Biochemist: A phenylalanine in one of the target's loops has three aromatic binder side chains gathered around it. The target is a DUF1292 domain-containing protein from Gemella, possibly just one domain of it, and the binder is a nanobody.

The target sequence: MISEKFKEYIFIDEENDIIKGRMVRYRFPNGYGASVIEGEDSYGLELLVLEFSESDYGDTATEFTDDVMGFIDDEELDEILERISRLGEDGKEDS

The starting nanobody: QVQLQESGGGLVQAGGSLRLSCAASGSTSSISFMGWYRQAPGKEREFVAGINSHGTTYYADSVKGRFTISRDNDTVYLQMNSLKPEDTAVYYCAARALLTSPRSLFTHYWGQGTQVTVSS

The predicted pose of the binder on its target:
Amino acid sequence: MISEKFKEYIFIDEENDIIKGRMVRYRFPNGYGASVIEGEDSYGLELLVLEFSESDYGDTATEFTDDVMGFIDDEELDEILERISRLGEDGKEDS
Amino acid sequence: QVQLQESGGGLVQAGGSLRLSCAASGSTSSISFMGWYRQAPGKEREFVAGINSHGTTYYADSVKGRFTISRDNDTVYLQMNSLKPEDTAVYYCAARALLTSPRSLFTHYWGQGTQVTVSS
């Protein structure tokens, strides 16, 4: 659940009683990030896309999804984090 | 867009076997996960088995050792052995696709379902 490629973007790494497991949060310079969990009842890693427009802790990025992405292994985690880190790049001058 | 087509359902006696297939078509290069869910009458839909784009497999505890998921290109198969009456359900294929859109990271697709009936 710790991405060696993106570990410098981790701002939270803690045990979380609500999920009964570990939670790691990533924040990227583009204003998006990810909450990654591995809990007692999870299938692989579970990931929620975050936005930081209203809080430094992050809120669900509802424009992309309102649900958790499960069934993630460490290899796929790197791919997903890469995509989140590039959100807005292709269209940022158009908006 | 991705379309999912299930096949292989049917009626089988307890202890028997069935093999479900799910063929994905359309923009399939973006699929990061494919799997099977099932729903029995009066129950909530539950996860059965899945496989990600790197070949990692996941199984619900109720099917471990009896069901095997595999993938060949854009088609996933669920080999169901040692079937029990409690395996009776509509089985749905599902896929998760990662998008390159700046406004949407991923989406889900569902098949129409295939009936599996296990008689005692």

Structural biologist: That residue is target Phe71, met by binder Phe33, Phe47 and Tyr58, numbering sequentially along each chain. Every structure and binding outcome here comes from computation, with nothing measured experimentally. Each variant is compared with the parent sequence, meaning the best design so far.

Biochemist: Do Phe33Lys, Leu98Asn and Leu105Phe push predicted affinity up or down?

Structural biologist: Down, sharply. In the parent, binder Phe33 rests on target Phe71, and both CDR3 leucines touch target Met69 and Arg83. The variant has no reliable pose. Making two nonpolar contacts polar may hurt, but the substitutions cannot be separated.

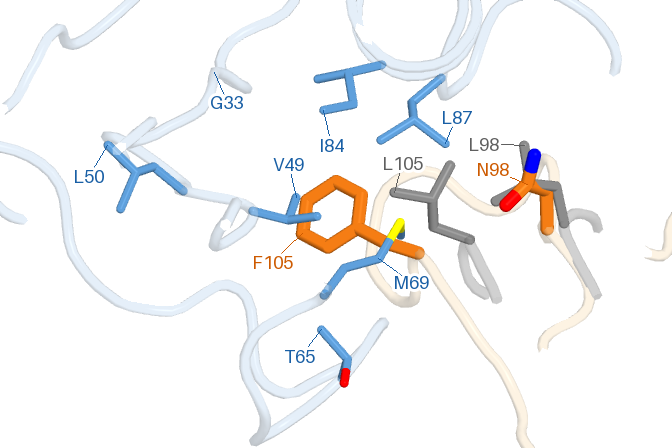
Leu105Phe and Leu98Asn laid onto the parent's pose near target Met69 and Ile84, with old side chains gray, new ones orange and target residues blue. In every panel, a dashed line is a polar contact in that particular model; the text follows the consensus of the predictions, so the two can differ.

Biochemist: How would you tag Ser32Tyr with Phe33Gly and Thr100Ser: better, worse or tie?

Structural biologist: Worse, as predicted. Binder Ser32 in CDR1 hydrogen-bonds to target Glu76, while Thr100 only grazes target Arg83. Glycine removes the ring facing target Phe71, a plausible cost, but the new pose is too uncertain to read.

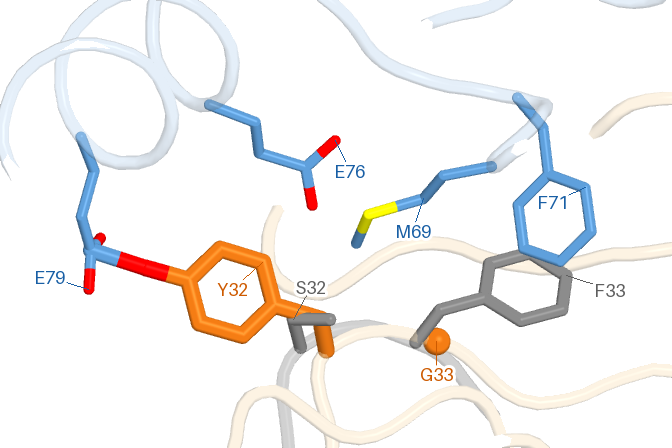
Ser32Tyr and Phe33Gly near target Phe71 and Glu76.

Biochemist: Which is predicted to bind more strongly, Ser32Asp with Phe33Met or the parent sequence?

Structural biologist: The parent. Again no dependable pose emerges. Aspartate could repel target Glu76, and methionine lacks a flat face for target Phe71.

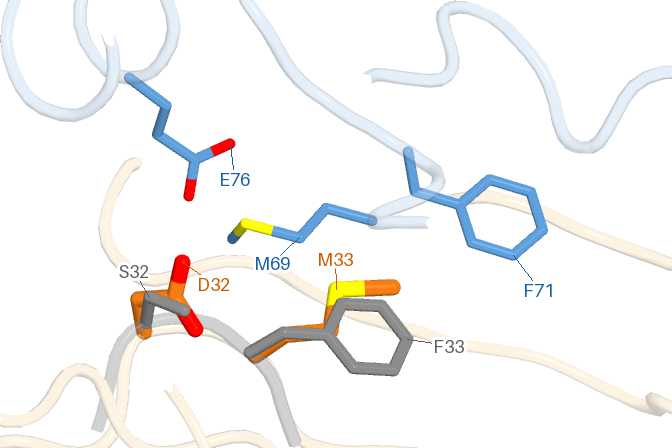
Ser32Asp and Phe33Met near target Phe71 and Glu76.

Biochemist: Do Thr100Val and Arg103Thr improve or worsen modelled binding?

Structural biologist: Neither; they look neutral. Before and after, binder position 100 skims target Arg83, and position 103 skims target Glu63 and Phe64. With little contact gained or lost, the parent stays.

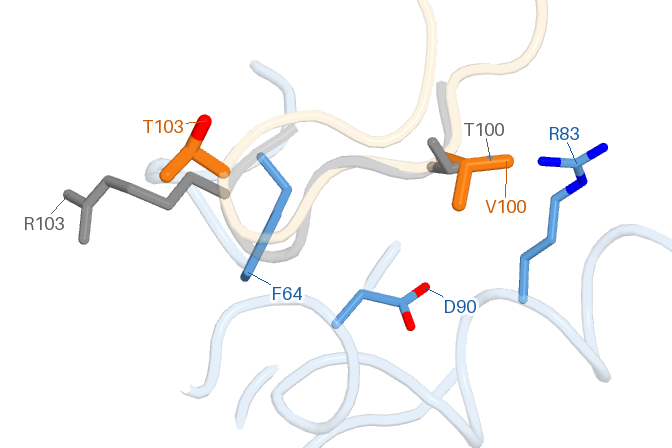
Arg103Thr and Thr100Val near target Phe64, Arg83 and Asp90.

Biochemist: Do Tyr58Trp and Thr100Asp improve complementarity?

Structural biologist: Yes, predicted binding improves, and both are carried forward. The larger ring in CDR2 keeps target Tyr43 and Phe71 and also reaches Gly44. Binder Asp100 turns a glancing contact with target Arg83 into a salt bridge. Either could contribute.

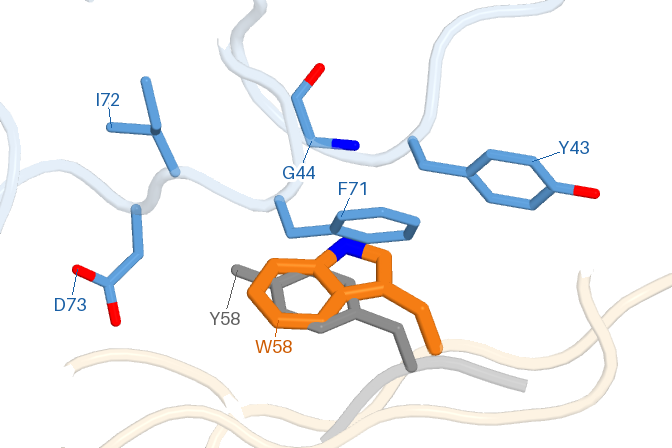
Tyr58Trp beside target Tyr43, Gly44 and Phe71.

Biochemist: Does Phe106Tyr move predicted affinity up or down?

Structural biologist: Up, so it joins the parent sequence. This CDR3 ring still lies against target Thr65 and Met69, and its added hydroxyl offers a likely explanation: there is now a hydrogen bond to Thr65. Binder His54 also gains one to target Glu79.

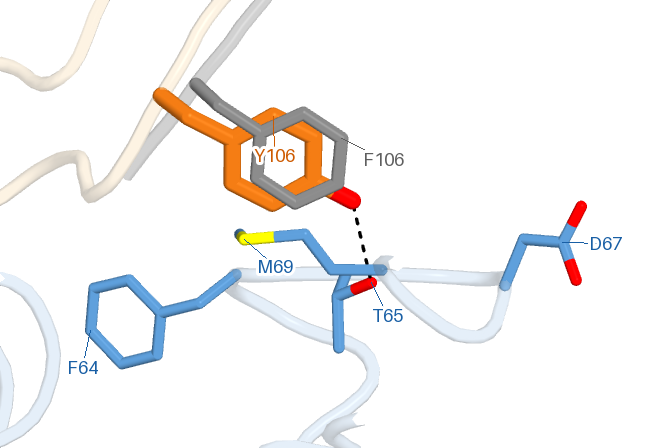
Phe106Tyr beside target Thr65 and Met69.

Biochemist: Better, worse or tie for Arg96Tyr, Asp100Thr and Leu105Asn?

Structural biologist: Much worse in the prediction. Binder Arg96 in CDR3 touches target Met69, hydrogen-bonds to the Gly70 and Phe71 backbone, and pairs with Glu76; tyrosine merely leans on Phe71. Binder Thr100 loses the salt bridge, and Asn105 leaves the leucine's site at target Met69, Arg83 and Ile84. The whole pose shifts, obscuring individual effects.

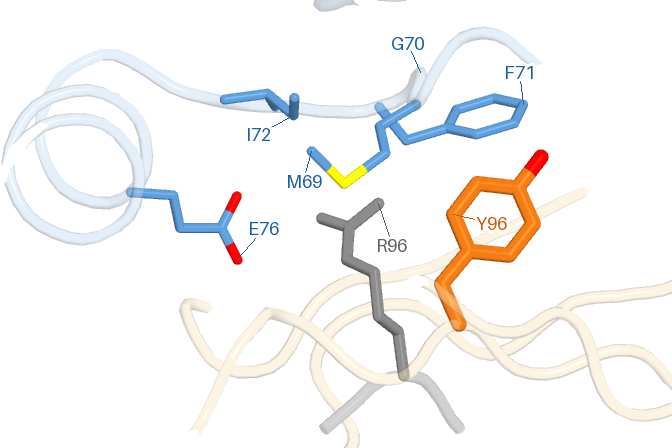
Arg96Tyr near target Met69, Gly70, Phe71 and Glu76.

Biochemist: Rank Trp58Phe, Asp100Ser and Tyr106Phe against the parent sequence.

Structural biologist: The parent is predicted to bind far more strongly. Binder Phe58 no longer reaches target Gly44, Ser100 offers target Arg83 a hydrogen bond instead of a salt bridge, and Phe106 cannot hydrogen-bond to target Thr65. These losses may add up.

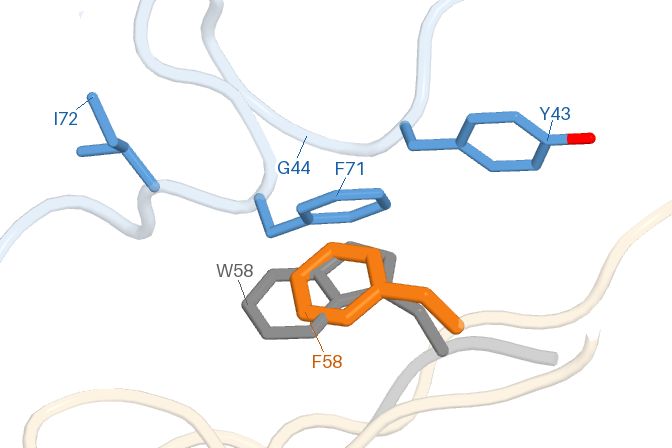
Trp58Phe beside target Tyr43, Gly44 and Phe71.

Biochemist: Does Asp100Gly alone improve or worsen binding?

Structural biologist: It worsens predicted binding. The salt bridge to target Arg83 disappears, as do contacts from binder His54 to target Glu79 and binder Leu105 to target Met69. This suggests the acid is useful, although glycine may also loosen the loop.

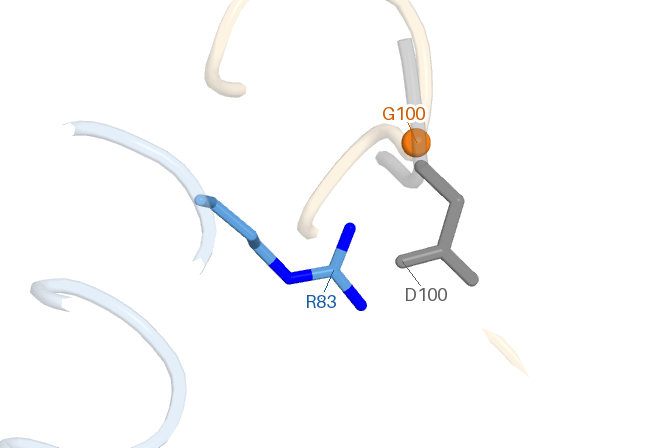
Asp100Gly beside target Arg83.

Biochemist: Do Arg96Thr and Ser104Asn make a better fit?

Structural biologist: No, modelled binding is far weaker. Threonine just brushes target Met69, without arginine's backbone hydrogen bonds or salt bridge. Binder Ser32 also loses target Glu76, and binder Pro102 its backbone bond to target Gly88. Position 104 makes only marginal contact either way, so I suspect the arginine loss, without proof.

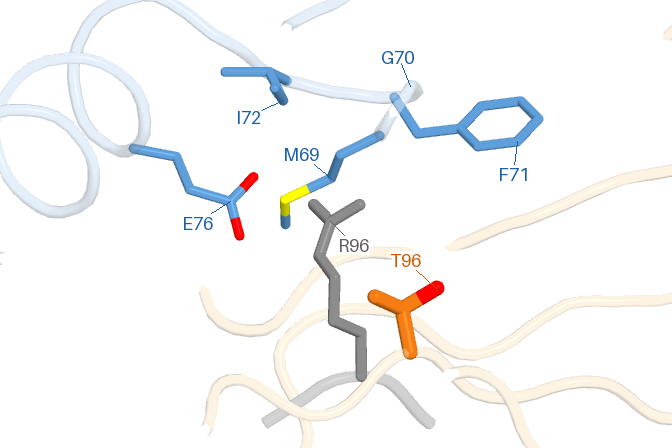
Arg96Thr near target Met69, Gly70, Phe71 and Glu76.

Biochemist: Is predicted affinity up or down with Leu99His?

Structural biologist: Up, and the histidine is kept. Either residue at this CDR3 position hydrogen-bonds to target Arg83 through its own backbone, and binder Leu105 loses touch with target Met69. The contacts don't explain the gain.

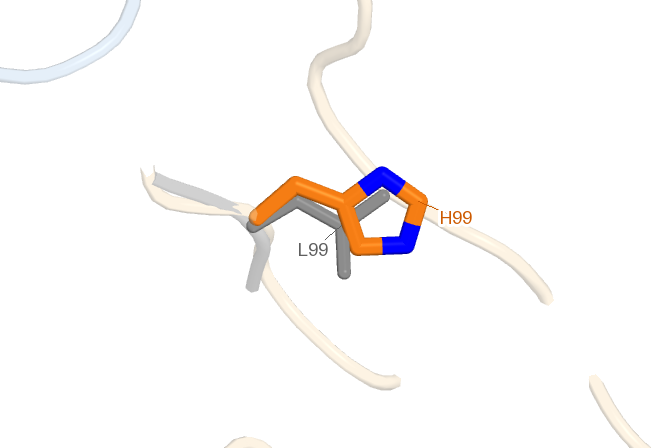
Leu99His, with no target residue close enough to be drawn.

Biochemist: Which tag suits Pro102Val, Ser104Asn and Tyr106Phe?

Structural biologist: Worse, by a wide predicted margin. Binder Pro102 lies along target Gly88, Glu89 and Asp90, bonding backbone to backbone with Gly88; valine only grazes that loop. Binder Asn104 has no lasting contact, and Phe106 loses the hydrogen bond to target Thr65.

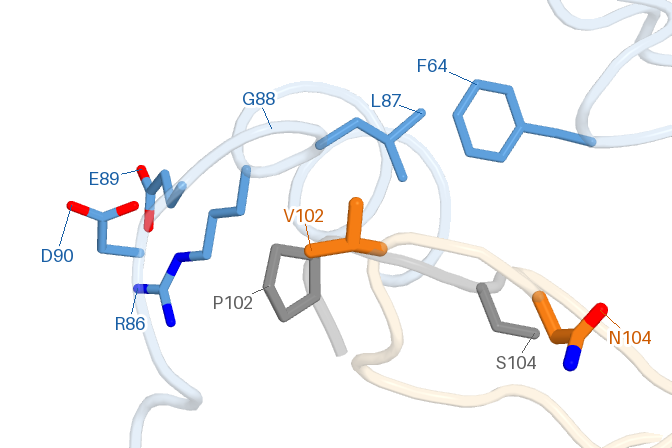
Pro102Val and Ser104Asn near target Phe64, Gly88, Glu89 and Asp90.

Biochemist: How does Tyr106Phe by itself rank against the parent sequence?

Structural biologist: The parent is far stronger in the model. The ring still meets target Thr65 and Met69, but the hydrogen bond goes. Binder Leu105 moves from target Ile84 toward Val49 and Phe64, and binder Pro102 loses its bond to target Gly88. The hydroxyl seems to position much of CDR3, and its removal could account for the previous variant's drop.

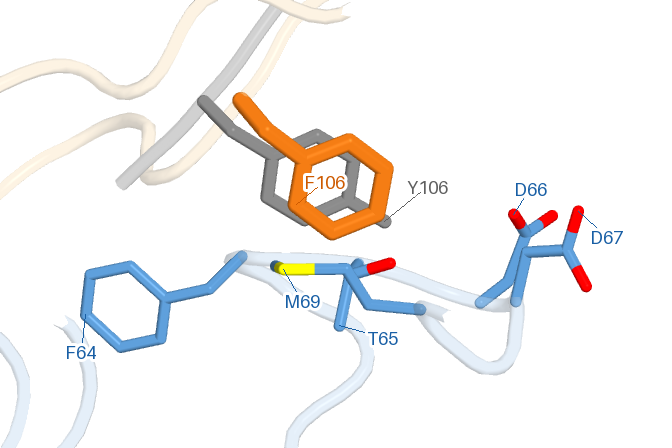
Tyr106Phe beside target Thr65 and Met69.

Biochemist: Do Trp58Leu, Leu98Ile and Leu105Pro help or harm binding?

Structural biologist: They harm it greatly in the prediction, leaving no trustworthy pose. In the parent, binder Trp58 covers target Tyr43 and Phe71, while the leucines sit along a target helix at Ile80, Arg83 and Ile84. All three replacements are nonpolar, so shape or backbone geometry probably matters too.

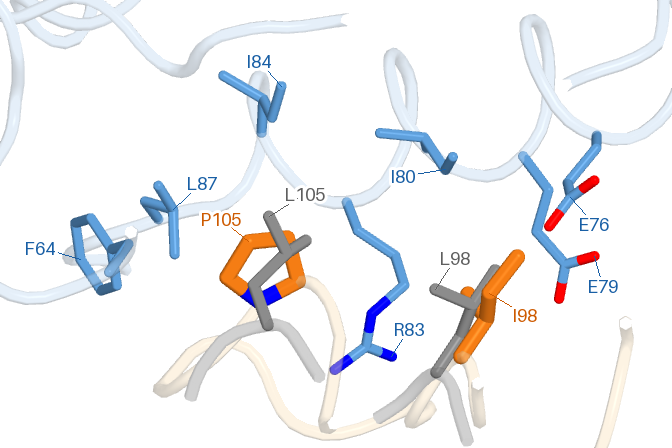
Leu105Pro and Leu98Ile near target Ile80, Arg83 and Ile84.

Biochemist: Do Phe33Met, Trp58Phe and Arg96Phe improve complementarity?

Structural biologist: No, predicted binding falls steeply. All three new side chains touch target Phe71, and binder Phe58 even reaches target Gly44. But binder Phe96 cannot make arginine's polar contacts, and binder Ser32 and Pro102 lose their hydrogen bonds. Nonpolar contact apparently fails to compensate.

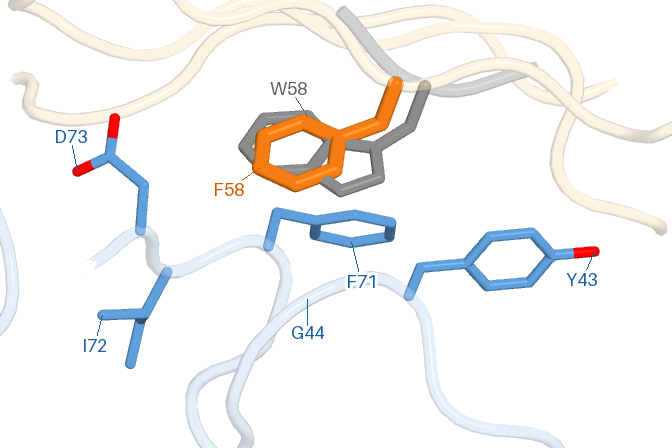
Trp58Phe near target Tyr43, Gly44 and Phe71.

Biochemist: Which way do Ser32Gln, Thr56Met and His108Glu push predicted affinity?

Structural biologist: Up, and all three enter the parent sequence. The longer binder Gln32 keeps the hydrogen bond to target Glu76 and adds one to the Phe71 backbone. Binder Met56 rests against target Asp73, where threonine hydrogen-bonded, and position 108 still has no consistent contact. Binder Asn52 and Ser53 gain hydrogen bonds to target Glu76, while binder Arg96 loses its salt bridge there and His54 its bond to target Glu79. The credit belongs to the set.

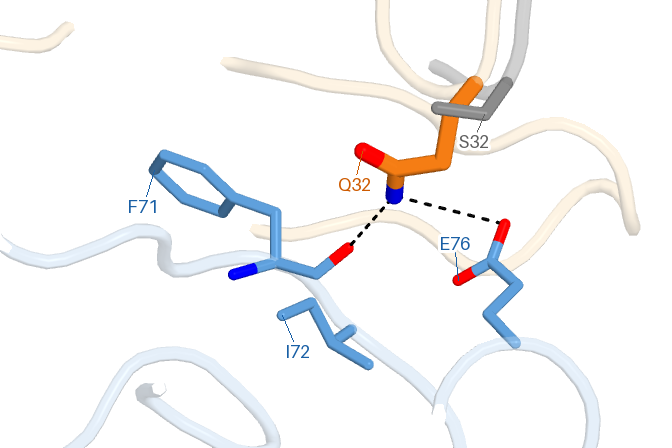
Ser32Gln beside target Phe71, Ile72 and Glu76.

Biochemist: Would you tag Phe33Lys with Tyr106Arg better, worse or tie?

Structural biologist: Far worse computationally, with no credible pose. The rings facing target Phe71, Thr65 and Met69 give way to flexible cations. Although the target is acidic overall, positive charge seems a poor substitute here.

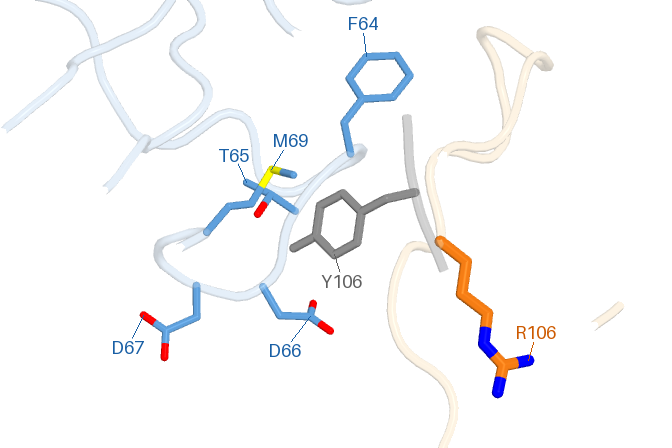
Tyr106Arg laid onto the parent's pose near target Thr65 and Met69.

Biochemist: Which ranks higher, Leu98Lys with Leu105Ser or the parent sequence?

Structural biologist: The parent, with much stronger predicted binding. Binder Lys98 finds a salt bridge with target Glu79, and the Ser105 backbone hydrogen-bonds to target Arg83. But the leucines' contacts with target Ile80 and Ile84 vanish, as do hydrogen bonds from binder Gln32, Ser53 and Pro102. The new polar links apparently cannot repay that.

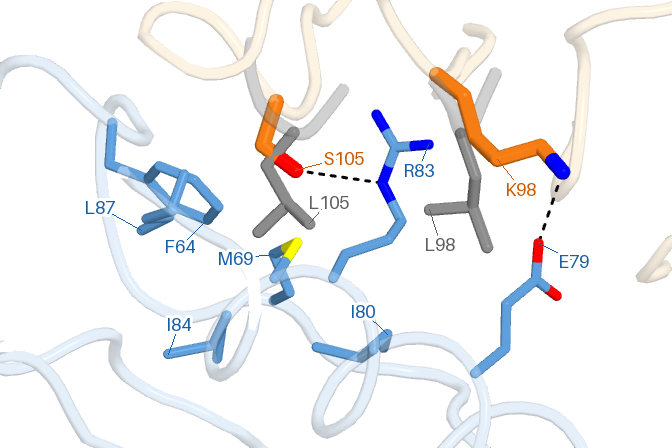
Leu105Ser and Leu98Lys near target Glu79, Ile80, Arg83 and Ile84.

Biochemist: Do His54Asn, Pro102Tyr and Tyr106Ser improve or worsen binding?

Structural biologist: They worsen it in the model. Binder Asn54 keeps hydrogen bonds to target Asp73 and Glu75 but loses histidine's broader contact. Binder Tyr102 retains the backbone bond to target Gly88, so that bond does not require proline. Binder Ser106 loses target Thr65 and scarcely reaches Met69, suggesting a hydroxyl needs the ring's reach. Binder Arg103 also loses a salt bridge to target Asp90.

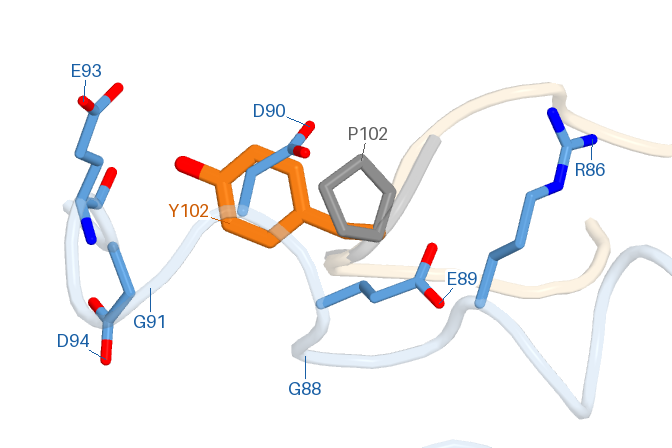
Pro102Tyr near target Gly88, Glu89 and Asp90.

Biochemist: Which design comes out best overall?

Structural biologist: The one carrying Ser32Gln, Thr56Met, Tyr58Trp, Leu99His, Thr100Asp, Phe106Tyr and His108Glu. It has a confidently modelled interface and is predicted to bind far better than the start.

Its sequence: QVQLQESGGGLVQAGGSLRLSCAASGSTSSIQFMGWYRQAPGKEREFVAGINSHGMTWYADSVKGRFTISRDNDTVYLQMNSLKPEDTAVYYCAARALHDSPRSLYTEYWGQGTQVTVSS

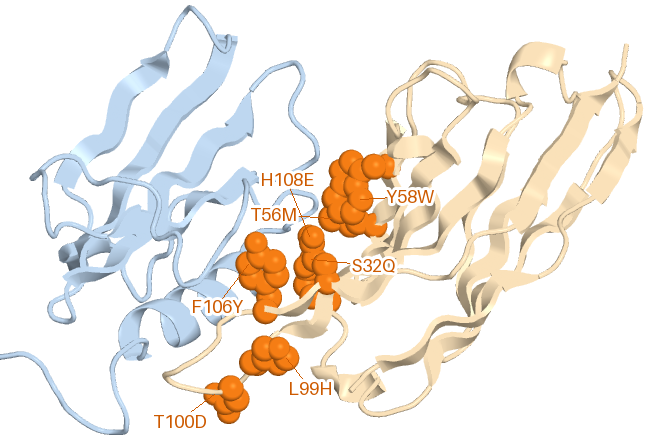
The whole final complex, with the target pale blue, the binder pale orange and side chains that differ from the start as orange spheres.

Biochemist: So what does this target want from a binder?

Structural biologist: The predictions favor aromatic cover for target Phe71 and Tyr43, supplied by binder Phe33, Phe47 and Trp58, and leucines at 98 and 105 against the target's Ile80, Arg83 and Ile84. Around target Asp73, Glu75 and Glu76, they favor hydrogen-bond donors such as binder Gln32, Asn52, Ser53 and His54. Binder Arg96 supplies a long donor reaching the target Gly70 backbone.

Single substitutions give the clearest support: tyrosine at binder 106 for target Thr65 and Met69, histidine at 99 for unclear reasons, and aspartate at 100, which pairs with target Arg83 earlier and Arg86 in the final model.

The predictions argue against removing the hydroxyl at 106 or the acid at 100. On the weaker evidence of combined substitutions, they also disfavor replacing Arg96 or Phe33, and trading the two leucines for polar side chains.